How can a binder cover exposed hydrophobic side chains while also satisfying the acidic groups between them? That is the problem at this site on bacterial 2-amino-4-hydroxy-6-hydroxymethyldihydropteridine pyrophosphokinase, where a helix and its neighboring loops mix greasy and charged residues. All structures and binding outcomes here are computational estimates, and none has been measured.

Target sequence: MTSAALAFGSNLGDSAGMIGRAIEALDAMTGVSVTARSSLYATPPWGVEDQPDFVNACALVETGLAPLELLIACKDLEAALGRMPGERWGPRFIDIDVLWMDGVSVESERLTLPHPRMTERAFVLVPLTEIAPELIVGGRAVADWVSSVEAGGIRKLTD

Starting nanobody: EVQLVESGGGVVQPGGSLRLSCAASGFTSDINFDYWYRQAAGIERELIAAIYSGDYTFYVDSVKGRFTISRDNSENTMYLQMNSLRAEDTGLYYCARREVGEDYLDLSERFLSWGQGTLVTVSS

Structure prediction before any mutation:
Amino acid sequence: MTSAALAFGSNLGDSAGMIGRAIEALDAMTGVSVTARSSLYATPPWGVEDQPDFVNACALVETGLAPLELLIACKDLEAALGRMPGERWGPRFIDIDVLWMDGVSVESERLTLPHPRMTERAFVLVPLTEIAPELIVGGRAVADWVSSVEAGGIRKLTD
Amino acid sequence: EVQLVESGGGVVQPGGSLRLSCAASGFTSDINFDYWYRQAAGIERELIAAIYSGDYTFYVDSVKGRFTISRDNSENTMYLQMNSLRAEDTGLYYCARREVGEDYLDLSERFLSWGQGTLVTVSS
């Protein structure tokens, strides 16, 4: 079993509900167990005033899947949730990224771990700091990375 | 050439059970992810179950607890055990396979290998 950090994003429909369902579905996979989940955070859309806020979260999991296999499983989950049972009309948006896996450094066309831009993204760093402040990426703790980025406008969602 | 062939579909009463089989041939990868999809009339094909390395499984909520995906690598066959069937389970059921390799390039459904489908009808 290997520890991994995942990021979740949604800005369409019931975004908070969608992220909750994604985390629950991951925990229900055999061979994947959610060990921590962050609060939900609202993030303003970049450069477009009329778009709804993104809702973002992070989770830690334990998994027996290899790095590419975990990514494929996450993308299968995105597809399944984007077309919920009983829904007849249109897809629903959910984005699930693999950020980091313990002891793993991978660079390939389809997967780079640690995620190459996670240390630049407040919408990743803020929720990740809540659950893994001491996690080391690029030689620095996530808590140190978060102090180096502009996090204005990101707010924790209550309940 | 790769081939997936489903079997085991049929007509069953609500609350009944069926076991679908999917025989695979021609695949060369040692690591494969296997899937069941279903297609009800007027609806796009939807993923309902997956099985990954180490026989780790995923199910959509509508089938969780009722359906079980499994496989027998020695027979190169994947299965879907369907219990407590409901009218809304009626549809064409497809198996699919993704070969997983070291230079794997594309995660889209376009690169899955597909079977021809087997029909399941749940009616009294």

Numbering runs sequentially along each chain, without an antibody scheme, and residues are the binder's unless assigned to the target. At the start, CDR1 meets target Glu69, Ile72 and Asp76, CDR2 extends to the loop around target Thr30, and CDR3 lies against the helix. Each step modifies the reference, the best design so far, and is compared with it.

What comes of alanine in place of Ser29 and valine in place of Phe33, both in CDR1?

Prediction: Computed binding goes up sharply, and this variant becomes the reference. Phe33 rests on target Glu69 and Ile72, which valine only grazes, while position 29 has no lasting contact either way. Tyr52 gains packing on target Leu65, and Ser53 a backbone hydrogen bond to target Glu69. Less bulk may let CDR2 settle closer, though neither substitution is tested alone.

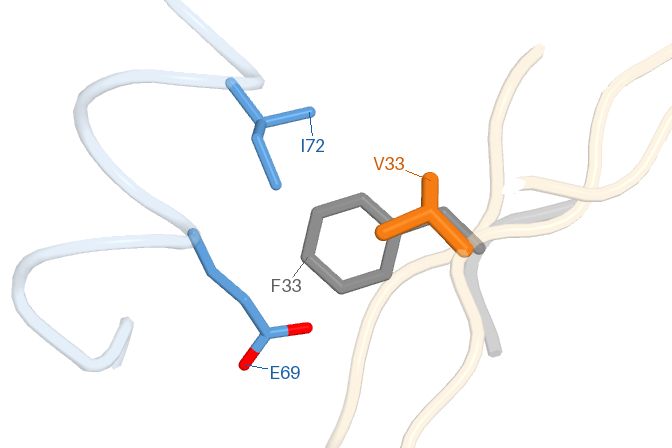
Valine in place of Phe33 near target Glu69 and Ile72, with the old side chain gray, the new orange and target residues blue. These views use one predicted model apiece and draw its polar contacts as dashes; the text counts only contacts that most of the models share.

What about serine in place of Arg98 and isoleucine in place of Leu105, in CDR3?

Prediction: The pair underperforms in silico and is dropped. Both positions lose their packing on target Ile72, as do Val100 and Leu107. Position 105 also gives up target Leu68 and a backbone hydrogen bond to target Arg110. New contacts elsewhere with target Glu69 and Arg110 apparently do not compensate.

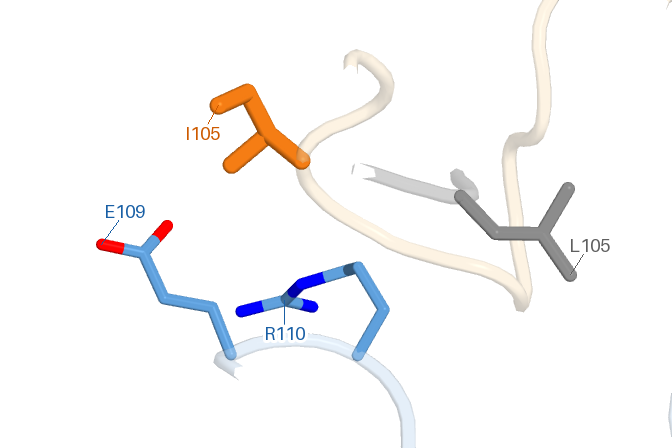
Isoleucine in place of Leu105 near target Glu109 and Arg110, with the old binder overlaid on the new pose.

How does glycine in place of Ala50 fare with arginine in place of Leu105?

Prediction: Computed binding goes down, so the reference stands. Glycine removes a faint CDR2 contact with target Asp76. Arg105 keeps the backbone bond to target Arg110 but loses leucine's packing on target Leu68 and Ile72, a hydrophobic patch that probably suits a charged residue poorly.

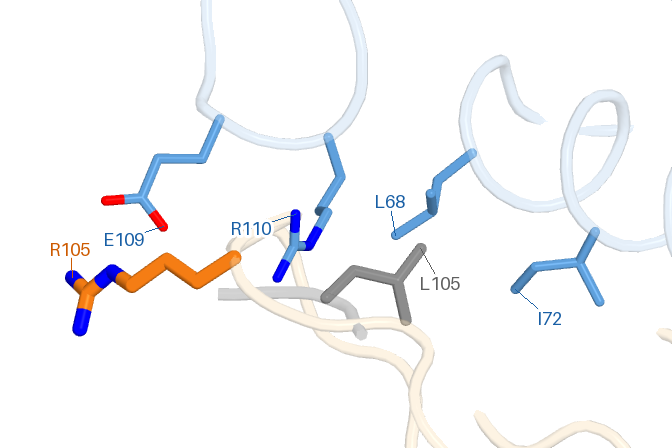
Arginine in place of Leu105 near target Leu68, Ile72 and Arg110.

What follows from tryptophan in place of Val33 and phenylalanine in place of Leu107?

Prediction: They are expected to destabilize the complex severely, and neither is kept. In the reference, Val33 brushes the helix and CDR3's Leu107 nestles against target Leu71, Ile72 and Lys75. Larger rings might crowd this surface, but the variant cannot be placed reliably enough to tell.

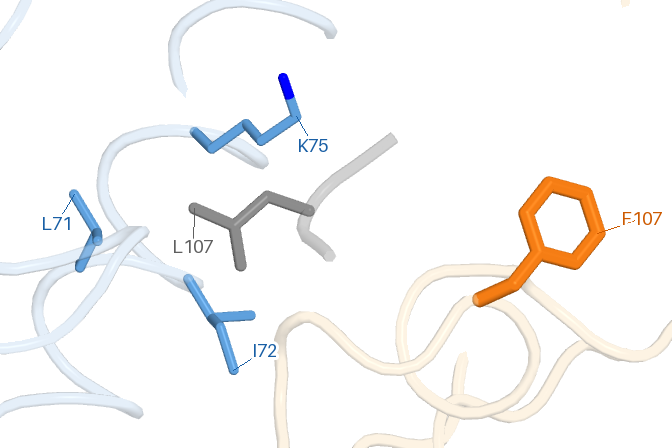
Phenylalanine in place of Leu107, overlaid on the earlier pose, near target Leu71, Ile72 and Lys75.

What does methionine in place of Tyr35 do?

Prediction: Computed binding falls steeply, and tyrosine stays. This CDR1 residue both lies against target Asp76 and hydrogen-bonds to it. Methionine offers neither ring nor hydroxyl, a plausible cause, although the variant's binding geometry is uncertain.

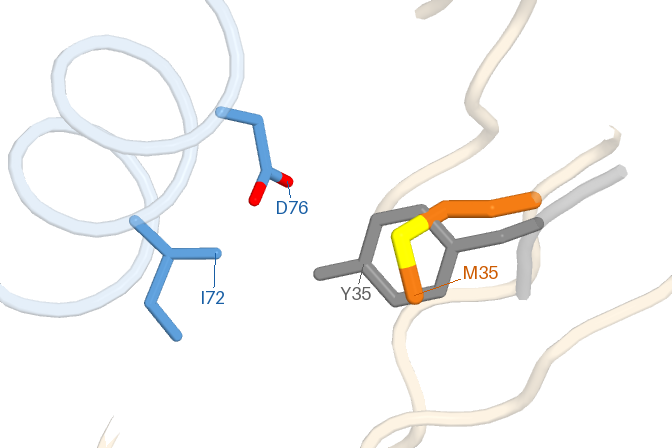
Methionine in place of Tyr35 near target Ile72 and Asp76.

And lysine in place of Arg98?

Prediction: It underperforms by a wide margin in silico and is set aside. Arginine leans on target Ile72, whereas lysine finds no stable partner, and Leu107 loses target Leu71 and Ile72. Since the charge is unchanged, arginine's reach and flat guanidinium group may be what supports CDR3.

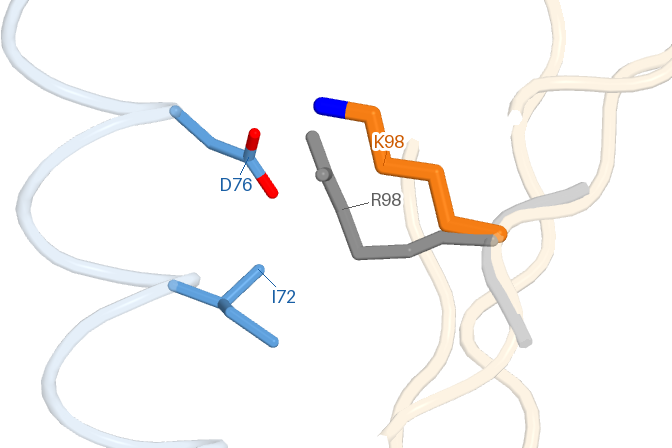
Lysine in place of Arg98 near target Ile72 and Asp76.

What happens with tryptophan in place of Arg98 and tyrosine in place of Leu107?

Prediction: Computed binding drops greatly, leaving the reference unchanged. Trp98 still contacts target Ile72. Tyr107 trades target Leu71 and Ile72 for packing and a hydrogen bond with target Asp76, and the backbone bond to target Arg110 passes from Leu105 to Gly101. The added polar contact seems a poor exchange for CDR3's hydrophobic fit.

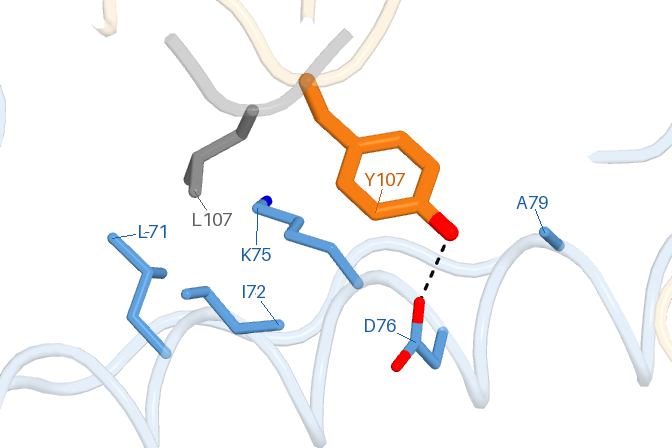
Tyrosine in place of Leu107 near target Leu71, Ile72, Lys75 and Asp76.

How about isoleucine in place of Tyr52 with aspartate in place of Leu105?

Prediction: The modelled complex is strongly destabilized, and both are discarded. Tyr52, in CDR2, contacts target Met29, Leu65 and Ala73 and hydrogen-bonds to target Asp76. Isoleucine cannot make that bond, and aspartate would bring charge to Leu105's greasy patch. Either could matter, as no dependable pose emerges.

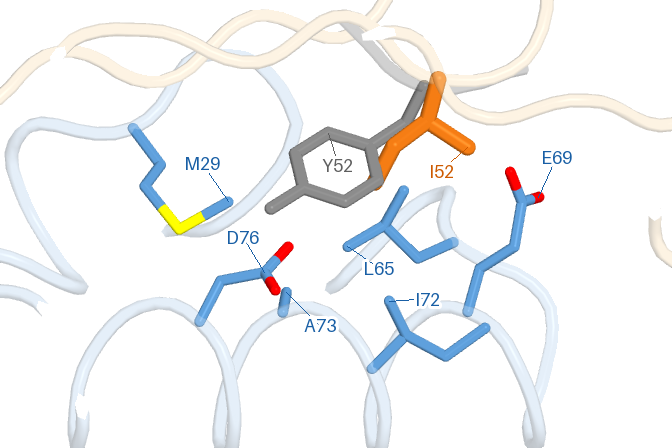
Isoleucine in place of Tyr52, overlaid on the earlier pose, near target Met29, Leu65, Ala73 and Asp76.

What is the effect of threonine in place of Ile31?

Prediction: It outperforms in silico and joins the reference. Isoleucine in this CDR1 position only skims target Glu69, and threonine makes no persistent contact. Leu105 gains packing on target Arg110 while Val100 loses target Ile72. A small polar residue may suit the interface rim, but the contacts give no clear explanation.

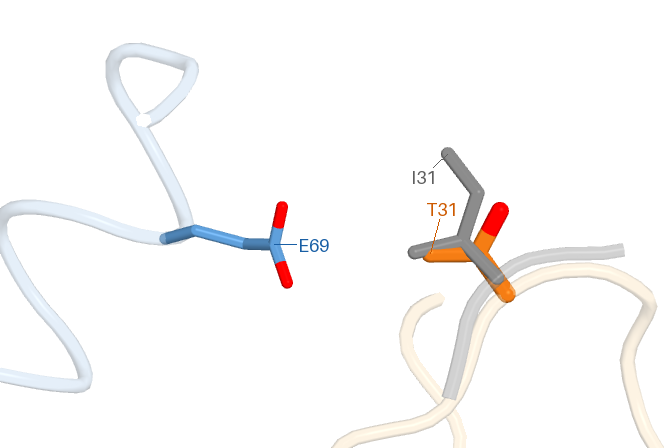
Threonine in place of Ile31 near target Glu69.

What of aspartate in place of Gly101 and glycine in place of Phe111, in CDR3?

Prediction: Computed binding goes up, and both are carried forward. Position 101 shifts its glancing contact from target Arg110 to target Leu68, and neither residue at 111 holds the target. Val100 regains target Ile72, suggesting an indirect effect on loop shape from either substitution or both.

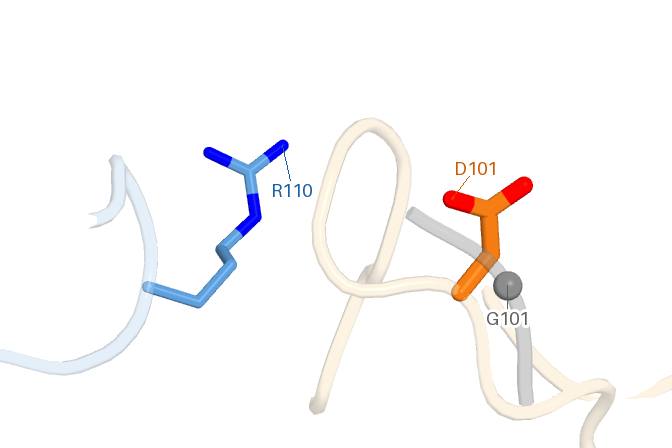
Aspartate in place of Gly101, shown with target Arg110.

How does asparagine in place of Ser53 compare?

Prediction: It greatly underperforms in silico, so serine remains. The backbone hydrogen bond from this CDR2 position to target Glu69 survives, but the side-chain bond disappears. Serine's short hydroxyl probably meets the carboxylate in a geometry the longer amide cannot match.

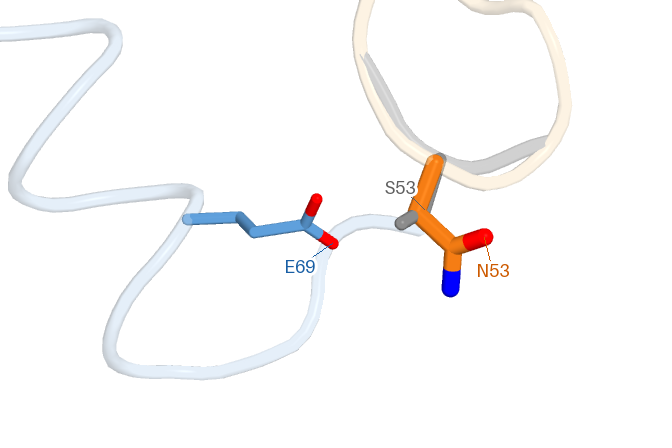
Asparagine in place of Ser53 near target Glu69.

What results from asparagine in place of Val33 and tyrosine in place of Leu105?

Prediction: This step lowers computed binding sharply and is not retained. Val33, which now sits against target Ile72, gives way to a polar residue that hardly reaches it. Tyr105 stays against target Arg110 but loses both target Ile72 and the backbone bond, which Asp101 takes over. Uncovering that isoleucine is a likely cost.

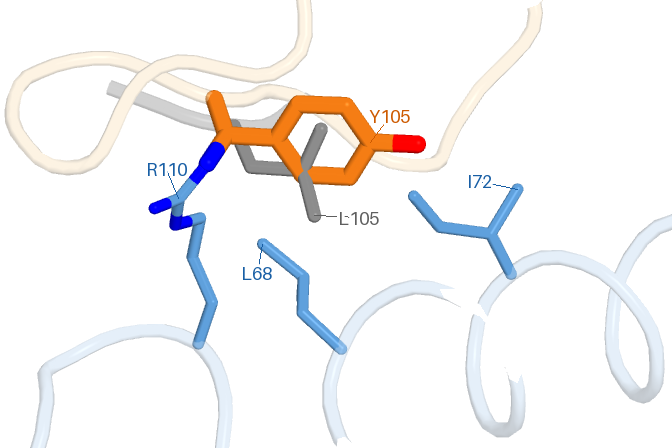
Tyrosine in place of Leu105 near target Leu68, Ile72 and Arg110.

And phenylalanine in place of Tyr35 with aspartate in place of Tyr104?

Prediction: A large destabilization is expected, and the reference holds. Phe35 preserves the packing on target Asp76 but lacks the hydroxyl to bond with it. Position 104, in CDR3, has no regular contact before or after, so the missing bond is the likelier cause, though an effect of Asp104 cannot be excluded.

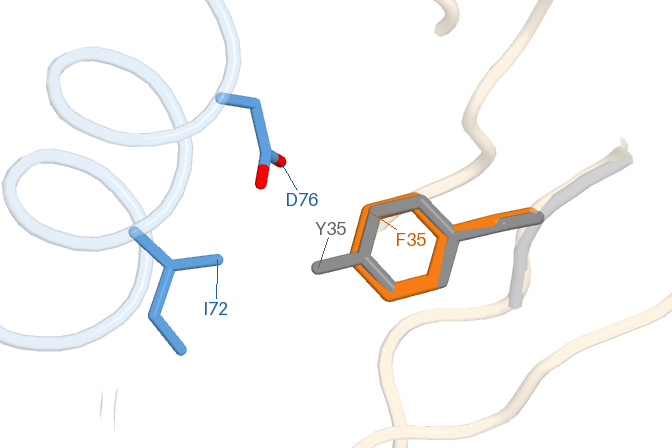
Phenylalanine in place of Tyr35 near target Ile72 and Asp76.

What does lysine in place of Tyr52 bring?

Prediction: Computed binding goes far down, and lysine is rejected. The variant has no trustworthy pose. A positive charge might complement the nearby acids, but it presumably cannot replace a ring that covers target Met29, Leu65 and Ala73 while presenting a hydroxyl to target Asp76.

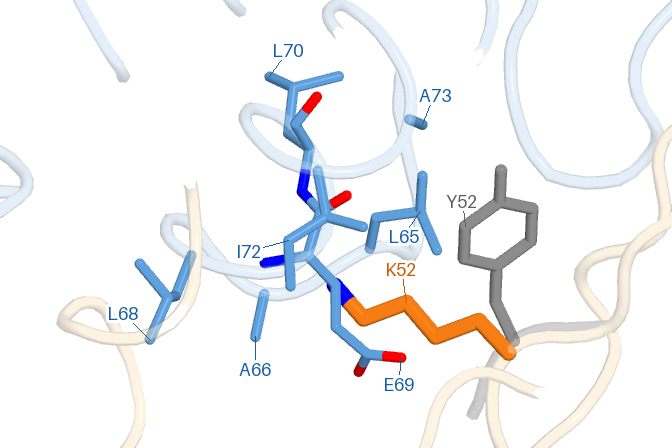
Lysine in place of Tyr52, overlaid on the earlier pose, near target Leu65, Glu69 and Ala73.

How do methionine in place of Phe58 and isoleucine in place of Asp101 perform?

Prediction: Computed binding is about level, and the reference is kept. Like phenylalanine, Met58 in CDR2 contacts target Met29 and Leu77, though it exchanges target Ala80 for target Asp76. Ile101 loses a light touch on target Leu68. Unless the effects cancel, position 58 appears to accept a flexible hydrophobic side chain.

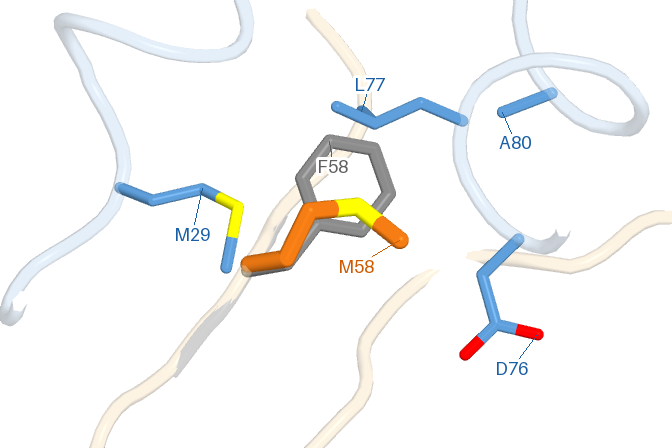
Methionine in place of Phe58 near target Met29, Asp76, Leu77 and Ala80.

What about lysine in place of Ser53 and aspartate in place of Phe58?

Prediction: The combination underperforms heavily in silico and is dropped. Its placement is unresolved, but lysine removes the hydroxyl that bonds to target Glu69, and aspartate would face nonpolar target Met29, Leu77 and Ala80, where shedding its water is probably costly.

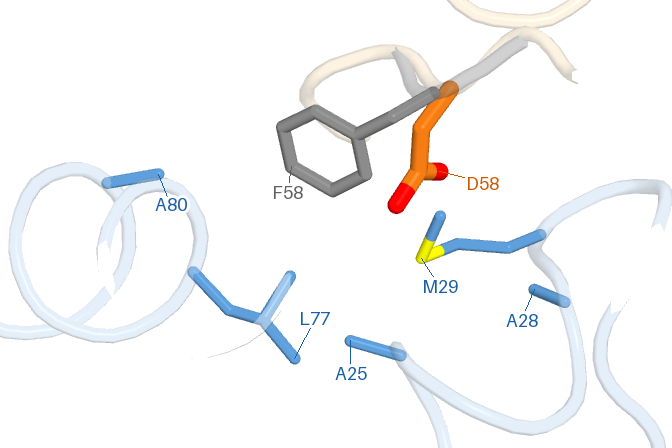
Aspartate in place of Phe58, overlaid on the earlier pose, near target Met29, Leu77 and Ala80.

What if asparagine in place of Ser53 accompanies lysine in place of Tyr56?

Prediction: The pair is predicted to destabilize the complex greatly, and neither is adopted. Tyr56 in CDR2 spreads over target Thr30, Gly31, Gly64 and Leu65, while the variant settles into no convincing arrangement. Asn53 is already costly alone, so lysine's share is unknown.

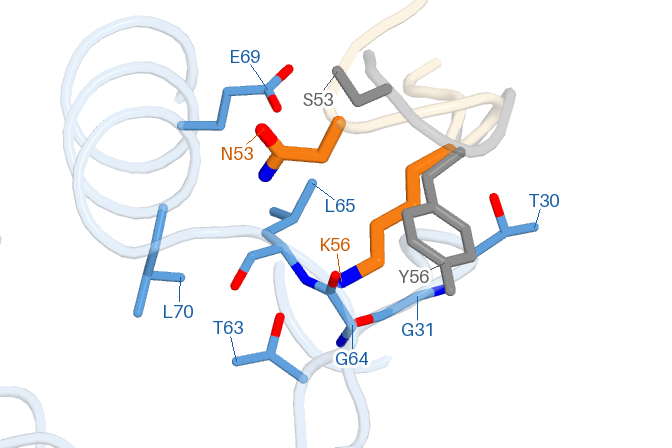
Lysine in place of Tyr56 and asparagine in place of Ser53, overlaid on the earlier pose, near target Thr30, Leu65 and Glu69.

What comes of alanine in place of Thr31 and tryptophan in place of Tyr35?

Prediction: Computed binding declines steeply, and the reference stays. Ala31 loses only a marginal contact with target Glu69. Trp35 keeps the packing and hydrogen bond with target Asp76 and also reaches target Ile72, but Arg98, Val100 and Leu105 all lose that isoleucine. The larger ring may displace CDR3.

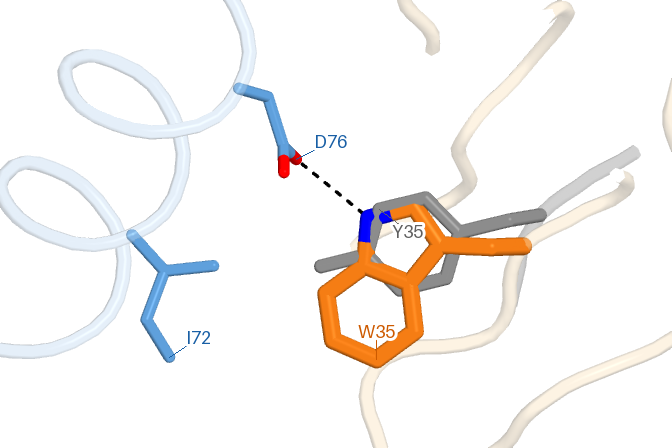
Tryptophan in place of Tyr35 near target Ile72 and Asp76.

The best design of the series carries Ala29, Thr31, Val33, Asp101 and Gly111. It far outperforms the start in silico, and its interface is modelled with confidence.

Final sequence: EVQLVESGGGVVQPGGSLRLSCAASGFTADTNVDYWYRQAAGIERELIAAIYSGDYTFYVDSVKGRFTISRDNSENTMYLQMNSLRAEDTGLYYCARREVDEDYLDLSERGLSWGQGTLVTVSS

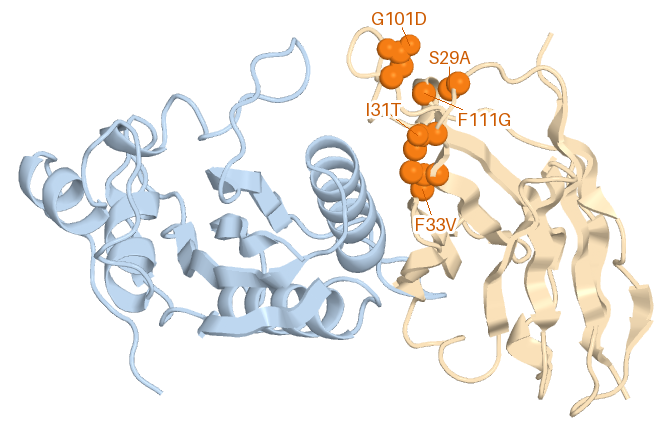
The final complex, with the target pale blue, the binder pale orange and side chains that differ from the start as orange spheres.

What, then, does this target want from a binder? For its acids, the predictions favor well-placed hydroxyls: Tyr35 and Tyr52 for target Asp76, and Ser53 for target Glu69. Around target Ile72 they favor compact Val33 together with Arg98, Val100, Leu105 and Leu107. Position 58 suits a hydrophobic side chain, phenylalanine or apparently methionine, against target Met29 and Leu77. Tyr56 and the hydrogen-bonding Thr57 hold the loop at target Thr30, though neither is varied alone.

The predictions leave room for change at rim positions such as 31 and 101. They disfavor removing the bonding hydroxyls, putting charge against the hydrophobic patches, and crowding the helix with larger rings. Even conservative substitutions, such as lysine at 98 or asparagine at 53, carry a large computed cost.